The target is 6,7-dimethyl-8-ribityllumazine synthase from Legionellales, an enzyme of riboflavin biosynthesis. Its binding site is largely helical, with a strand and loops at the edges.

Target sequence: MSKPNILIVLSNYYKSLSERQLEICLEKIKPYHYNYQVEVVEAGTYEIPAVIQHFHRVHRFDGYLPLSLLLKGKTDHYEFIWQHVKECFIQFALEGLNIGNGIISAPSMEILHERVENGERTQEAINALDYLIRLKNKNNAPP

The starting design, an 89-residue minibinder: GLNPDLDGMSLQEIVAVLKKRAKTPYEKSLLSYAELVAEADLSKETKEEFAAVFKKNLKKWRKNKGLAKEFLAELKKAFKKAMKVWEAQ

Here is the predicted structure of the unmutated complex.
Amino acid sequence: MSKPNILIVLSNYYKSLSERQLEICLEKIKPYHYNYQVEVVEAGTYEIPAVIQHFHRVHRFDGYLPLSLLLKGKTDHYEFIWQHVKECFIQFALEGLNIGNGIISAPSMEILHERVENGERTQEAINALDYLIRLKNKNNAPP
Amino acid sequence: GLNPDLDGMSLQEIVAVLKKRAKTPYEKSLLSYAELVAEADLSKETKEEFAAVFKKNLKKWRKNKGLAKEFLAELKKAFKKAMKVWEAQ
């Protein structure tokens, strides 16, 4: 089987913390031996689903790994942004896109930083993505 | 390692120097606190308060690596304080 191609979609709104999120993600995906491409979004979390859709039309990736950070109380319209993204991800699932949701939210910067650094949310997103890719590949394998 | 002499440096200068030297997960975690405060839209005074805590505890940790948990705890306290100021703006 060829190596899965993964698109990582990073919002770098939080600069060094966003870069740290990516760094941790890249360390955690090494054992999976993916081919991957990183697309840095010049906008926020709200735009991530559109970026995924644009790339899916142009280059059909085997999976998508959004990385973004949301801070309740500092991110204007936090609930609106989160609801928009969740609704888009539901549509992507129905269309058969494999999404590992690496978006991390928190009520404070202290908690957000901890959630990035401990890597648990990122590992969960990678685990889910890998499962979905393997499931799809199993069903598509030639007899 | 995080070993260079930091006396007289601003938080921005500290981050620039240490970014080249942090290697272990612990060191990278310590640096990530400093980077975030350095780049935040905060007054020079607030950044200098954080930098003072960082430099003091780094010196202690260089002399006694058994103080790793204490360093992290003090850094988290200073970070929380700086970020509360940032969040209130």
């Amino acid at each position: 089987m060829s190596k899965p191609n993964i698109l990582i979609v990073l919002s770098n709104y939080y600069k060094s913390l966003s870069e740290r999120q990516l760094e941790i993600c890249l360390e955690k995906i090494k054992p999976y031996h993916y081919n991957y491409q990183v697309e840095v979004v010049e906008a926020g979390t709200y735009e991530i689903p559109a970026v995924i859709q644009h790339f899916h039309r142009v280059h059909r990736f085997d999976g998508y790994l959004p990385l973004s950070l949301l801070l309740k109380g500092k991110t204007d319209h936090y609930e609106f942004i989160w609801q928009h993204v969740k609704e888009c991800f539901i549509q992507f699932a129905l269309e058969g896109l494999n999404i590992g949701n690496g978006i991390i939210s928190a009520p404070s910067m202290e908690i957000l930083h901890e959630r990035v650094e401990n890597g648990e949310r990122t590992q969960e997103a990678i685990n889910a993505l890998d499962y979905l890719i393997r499931l799809k590949n199993k069903n598509n394998a030639p007899p | 390692g995080l070993n260079p002499d930091l006396d007289g440096m601003s938080l921005q200068e500290i981050v620039a120097v240490l970014k080249k030297r942090a290697k272990t997960p612990y060191e990278k975690s310590l640096l990530s606190y400093a980077e975030l405060v350095a780049e935040a839209d905060l007054s020079k005074e607030t950044k200098e308060e954080f930098a003072a805590v960082f430099k003091k505890n780094l010196k202690k940790w260089r002399k006694n690596k058994g103080l790793a948990k204490e360093f992290l705890a003090e850094l988290k306290k200073a970070f929380k304080k700086a970020m509360k100021v940032w969040e209130a703006q």

On the target, one stretch of the site includes Lys15, Ser16, Leu17, Arg20 and Glu23, another runs from Ser108 to Glu117, and Leu71 and Lys74 complete it. The binder faces them with its second and fourth helices, and every replacement below is in the binder. All structures and binding outcomes here are computed, not measured.

## Mutant 1: S32W/E35H/W86Q

Ser32 hydrogen bonds to the target's His113 and Glu117, Glu35 rests against its Ser16, and Trp86 covers its Leu71, Lys74 and Met109. Following these replacements, predicted binding is far weaker. No reliable complex emerges. Tryptophan may crowd the serine's niche, while glutamine gives up a broad nonpolar surface.

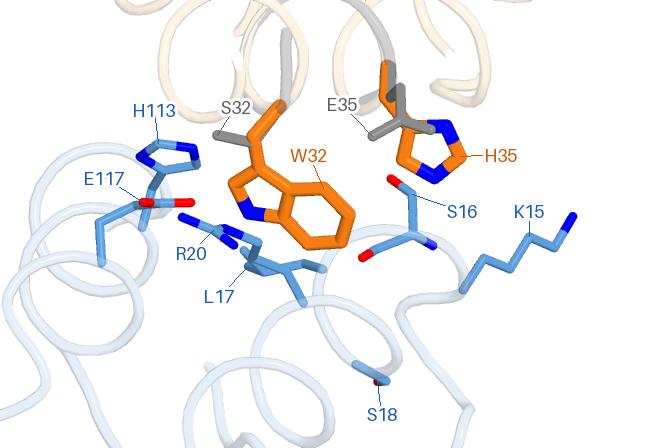
S32W and E35H, overlaid on the earlier pose near target Ser16, Arg20, His113 and Glu117, with old side chains gray, new ones orange and target residues blue. Throughout, dashed lines are the polar contacts of just the one model drawn; the description keeps to bonds found in a majority of the models.

## Mutant 2: Y33S/E39Q/M83V

Tyr33 touches target His113, Glu39 hydrogen bonds to target Ser16, and Met83 meets target Met109. The binding prediction falls far below the running best. The binder's placement becomes uncertain, perhaps because serine and valine are too short to reach the old partners.

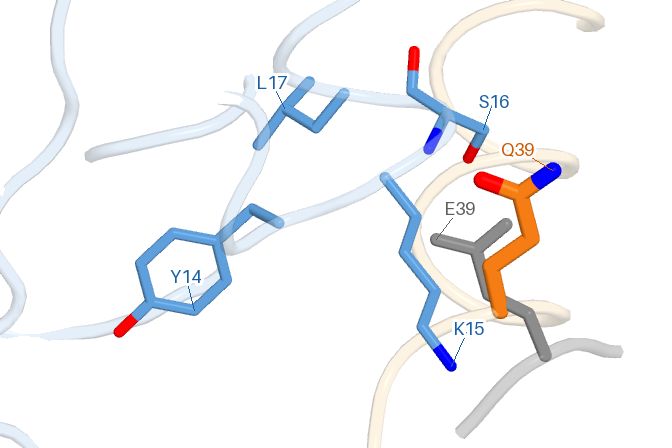
E39Q, overlaid on the earlier pose beside target Lys15 and Ser16.

## Mutant 3: S32E/M83F/W86I

Ser32 sits by the target's Arg20, His113 and Glu117, while Met83 and Trp86 share its Met109. These replacements are expected to lower affinity sharply. The model cannot settle on a pose. Glu32 could repel target Glu117, and the other changes reshape the nonpolar cover over Met109.

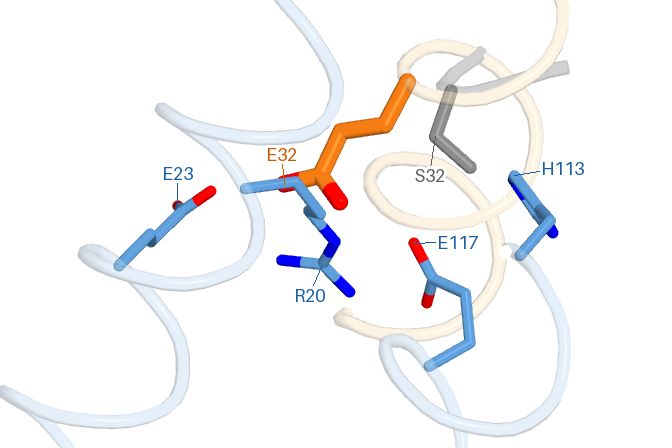
S32E, overlaid on the earlier pose near target Arg20, His113 and Glu117.

## Mutant 4: K28E/S29V/S32W/M83I

Lys28 forms a salt bridge with target Glu23, and Ser29 grazes target Arg20 and Glu117. Ser32 and Met83 hold the contacts described above. This mutant is predicted to bind far more weakly. It has no dependable pose, and putting an acid opposite Glu23 is one plausible cause.

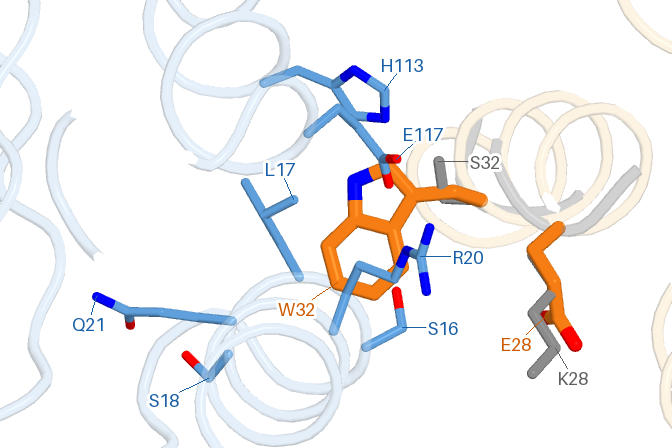
S32W and K28E, overlaid on the earlier pose near target Arg20, His113 and Glu117.

## Mutant 5: Q12E/Y33R/A40V

Tyr33 lies against target His113, while Gln12 and Ala40 have no lasting target contact. The binding prediction improves, and all three replacements enter the running best. Arg33 keeps the His113 contact and adds a salt bridge to target Glu114. Its long, positively tipped side chain probably explains the gain, since Glu12 and Val40 stay clear of the target, though it is not tested alone.

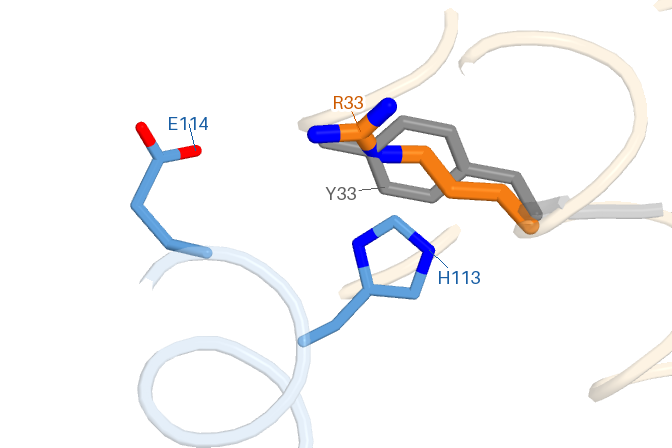
Y33R with target His113 and Glu114.

## Mutant 6: R33A/E35Y/F79E/M83I

Arg33 pairs with target Glu114, and Glu35 touches target Ser16. Phe79 lies across the target's Met109, Glu110 and His113, with Met83 also on Met109. The replacements are expected to cut affinity severely. No convincing complex forms. Alanine cannot make the salt bridge, and Glu79 would put an acid beside Glu110, so both probably hurt.

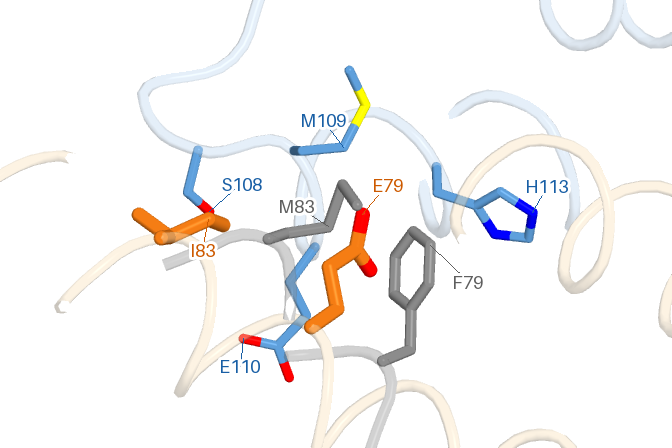
F79E and M83I, overlaid on the earlier pose near target Met109, Glu110 and His113.

## Mutant 7: E35L/L36A/E39D/F79L

Glu35 and Glu39 meet target Ser16, Leu36 touches target Leu17 and Met109, and Phe79 also contacts Met109. With these changes, modelled binding is much weaker. The pose is unresolved. Shrinking both Leu36 and Phe79 may leave the middle of the interface underfilled.

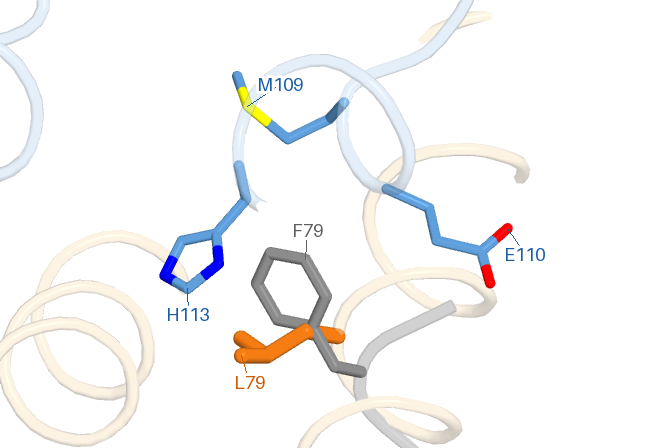
F79L, overlaid on the earlier pose by target Met109, Glu110 and His113.

## Mutant 8: P25N/K28D/R33G/E35K

Pro25 brushes target Arg20, Lys28 and Arg33 pair with target Glu23 and Glu114, and Glu35 meets target Ser16. Predicted binding drops far below the running best. The binder finds no reliable position, plausibly because both salt bridges are removed and glycine can loosen a helix.

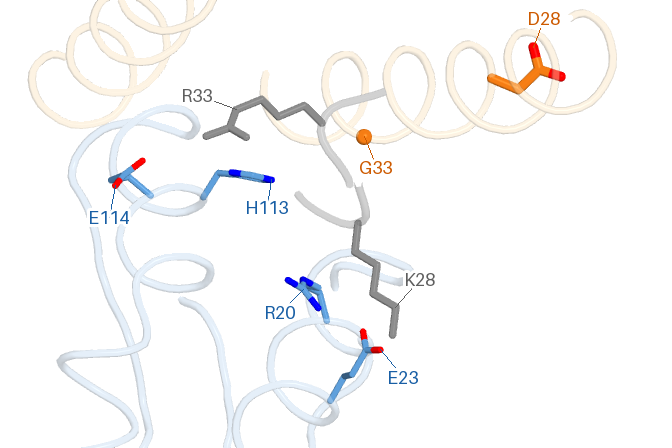
R33G and K28D, overlaid on the earlier pose near target Glu23, His113 and Glu114.

## Mutant 9: P25E/S32T/R33H/F79Y

Pro25 skims target Arg20, while Ser32, Arg33 and Phe79 all meet target His113. This combination is expected to lower affinity greatly. Although several changes look mild, the pose is uncertain. Histidine lacks arginine's reach and dependable charge, and the added methyl at 32 or hydroxyl at 79 may not fit.

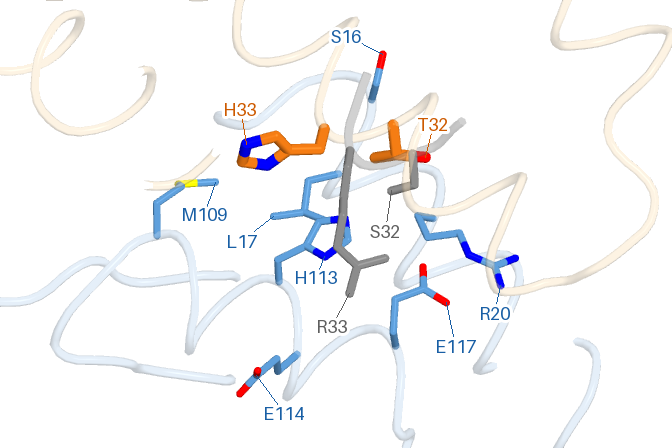
S32T and R33H near target His113, Glu114 and Glu117.

## Mutant 10: S29T/E35G/E39Y/K80R

Ser29 grazes target Glu117, Glu35 and Glu39 contact target Ser16, and Lys80 pairs with target Glu110. The mutant is predicted to bind far more weakly. Thr29 gains a hydrogen bond to Glu117, Tyr39 bonds to the target's Tyr13 backbone, and Arg80 keeps its salt bridge. But the hold on Ser16 fades and the Lys28 and Arg33 salt bridges vanish, which probably outweighs the gains.

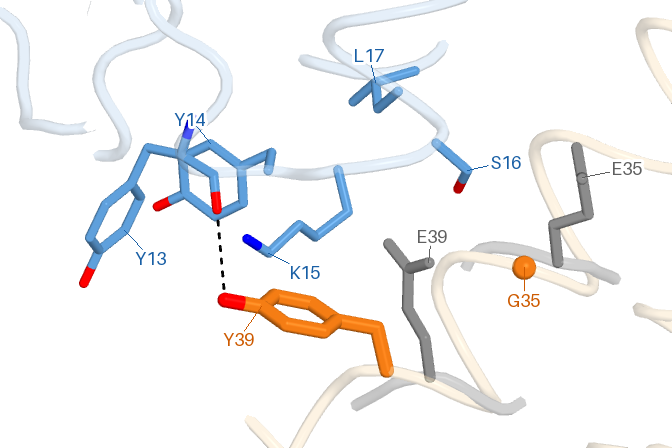
E39Y and E35G beside target Tyr13, Lys15 and Ser16.

## Mutant 11: P4V/P25S/L36T/A73K

Leu36 touches target Leu17 and Met109, Pro25 brushes target Arg20, and Pro4 and Ala73 make no steady target contact. The binding prediction improves, so all four replacements join the running best.

Thr36 nestles against target Met109 and His113 and hydrogen bonds to the histidine, a bond that Ser32 now loses. Lys28 and Ser29 gain packing against target Glu23 and Glu117. Threonine's methyl and hydroxyl seem suited to this partly polar spot, although the other replacements may contribute.

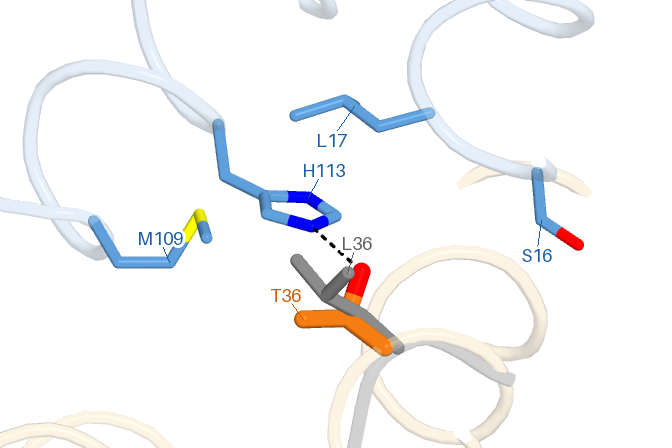
L36T among target Leu17, Met109 and His113.

## Mutant 12: E39D/E87Q/Q89E

Glu39 contacts the target's Lys15 and Ser16, Glu87 touches its Ser108 and bonds to its Met109 backbone, and Gln89 grazes its Lys74. These replacements are expected to lower affinity. Asp39 and Gln87 preserve the hydrogen bonds, but packing against Ser108 is lost, as is that between Lys28 and target Arg20. These small shifts do not clearly explain the decline.

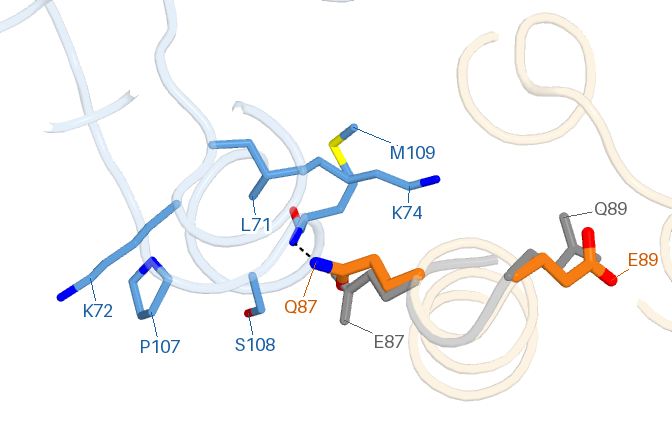
E87Q and Q89E near target Lys74, Ser108 and Met109.

## Mutant 13: E35T/F79V/K80R

Glu35 touches target Ser16, Phe79 spans target Met109, Glu110 and His113, and Lys80 leans on Glu110. Following the changes, predicted binding is far weaker. Val79 has no steady partner, and Thr35 and Arg80 only graze theirs. Arg33 picks up a salt bridge to Glu110, but this apparently cannot make up for the missing ring.

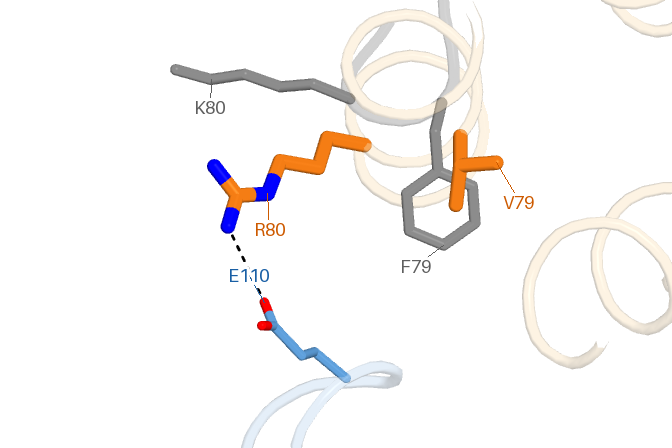
F79V and K80R near target Glu110, with the old binder overlaid on the new pose.

## Mutant 14: S25P/S29R/E35Y/T36L

Ser25, Ser29 and Glu35 touch the target's Arg20, Glu117 and Ser16 respectively, the first only faintly, and Thr36 bonds to its His113. The prediction falls far short of the running best. No trustworthy pose remains. Pro25 and Leu36 allowed one in earlier designs, so suspicion falls on the bulky Arg29 and Tyr35.

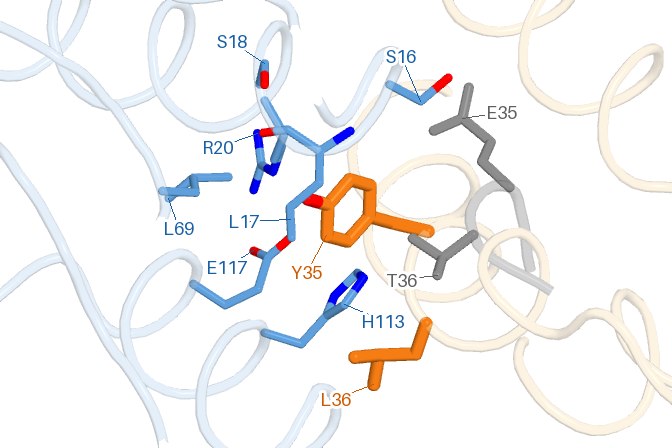
T36L and E35Y, overlaid on the earlier pose near target Ser16, Leu17 and His113.

## Mutant 15: E35R/E39K/K80R

Glu35 and Glu39 meet target Ser16, Glu39 also touches target Lys15, and Lys80 rests on target Glu110. The replacements are expected to reduce affinity sharply. None of the new side chains keeps a steady contact, and Lys28 loses its salt bridge. Turning two acids positive near Lys15 may displace the binder.

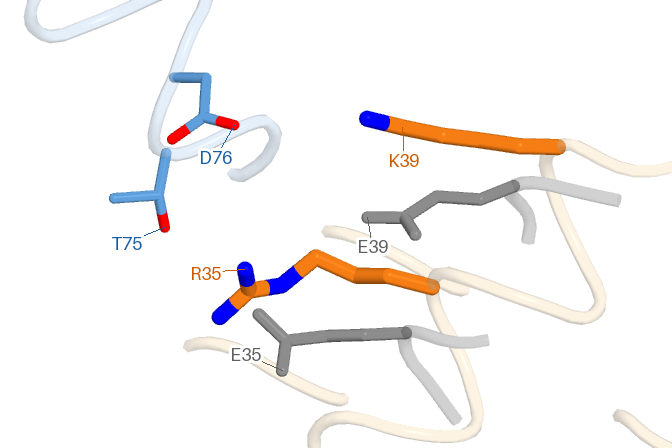
E39K and E35R with target Thr75 and Asp76, the old binder overlaid on the new pose.

## Mutant 16: N3F/R33M/E35R/W86Y

Asn3 has no steady target contact, Arg33 pairs with target Glu114, Glu35 touches target Ser16, and Trp86 covers target Leu71, Lys74 and Met109. This mutant is predicted to bind more weakly. Arg35 gains a salt bridge to target Glu19, but neutral Met33 loses the one to Glu114. Tyr86 holds no lasting contact, and Thr36 and Phe79 slip off Met109, suggesting that the larger tryptophan helps seat this patch.

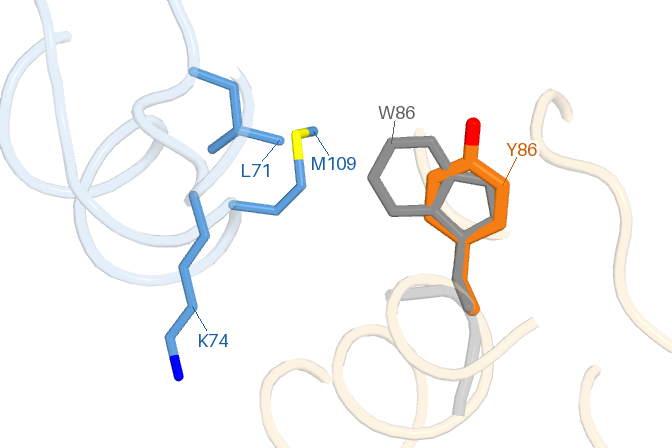
W86Y near target Leu71, Lys74 and Met109.

## What this target wants

The best design is mutant 11, carrying P4V/Q12E/P25S/Y33R/L36T/A40V/A73K, and its predicted binding is far better than the starting design's.

Its sequence: GLNVDLDGMSLEEIVAVLKKRAKTSYEKSLLSRAETVAEVDLSKETKEEFAAVFKKNLKKWRKNKGLAKEFLKELKKAFKKAMKVWEAQ

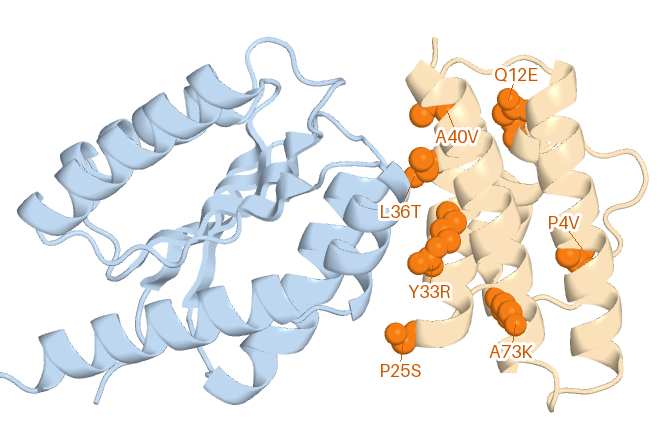
The final complex, with the target pale blue, the binder pale orange and side chains that differ from the start as orange spheres.

Replacements always came in groups, so the lessons for individual positions are inferences. The predictions favor a nonpolar cover over target Met109, made of the binder's Phe79, Met83 and Trp86, with the tryptophan extending to target Leu71 and Lys74. Beside it, they favor a small side chain that can both pack and hydrogen bond to target His113, as Thr36 does.

Around this core, the modelled interface matches positive side chains to target acids: Lys19 to Glu19, Lys28 to Glu23, and Arg33 and Lys76 to Glu114. At the edges, the binder's Glu35 and Glu39 hold target Ser16, and Glu87 bonds to the Met109 backbone.

The predictions argue against acids at binder positions 28, 32 and 79, bulky residues at 29 and 32, a positive charge at 39, smaller side chains at 79 and 86, and any new contact that costs the Arg33 salt bridge.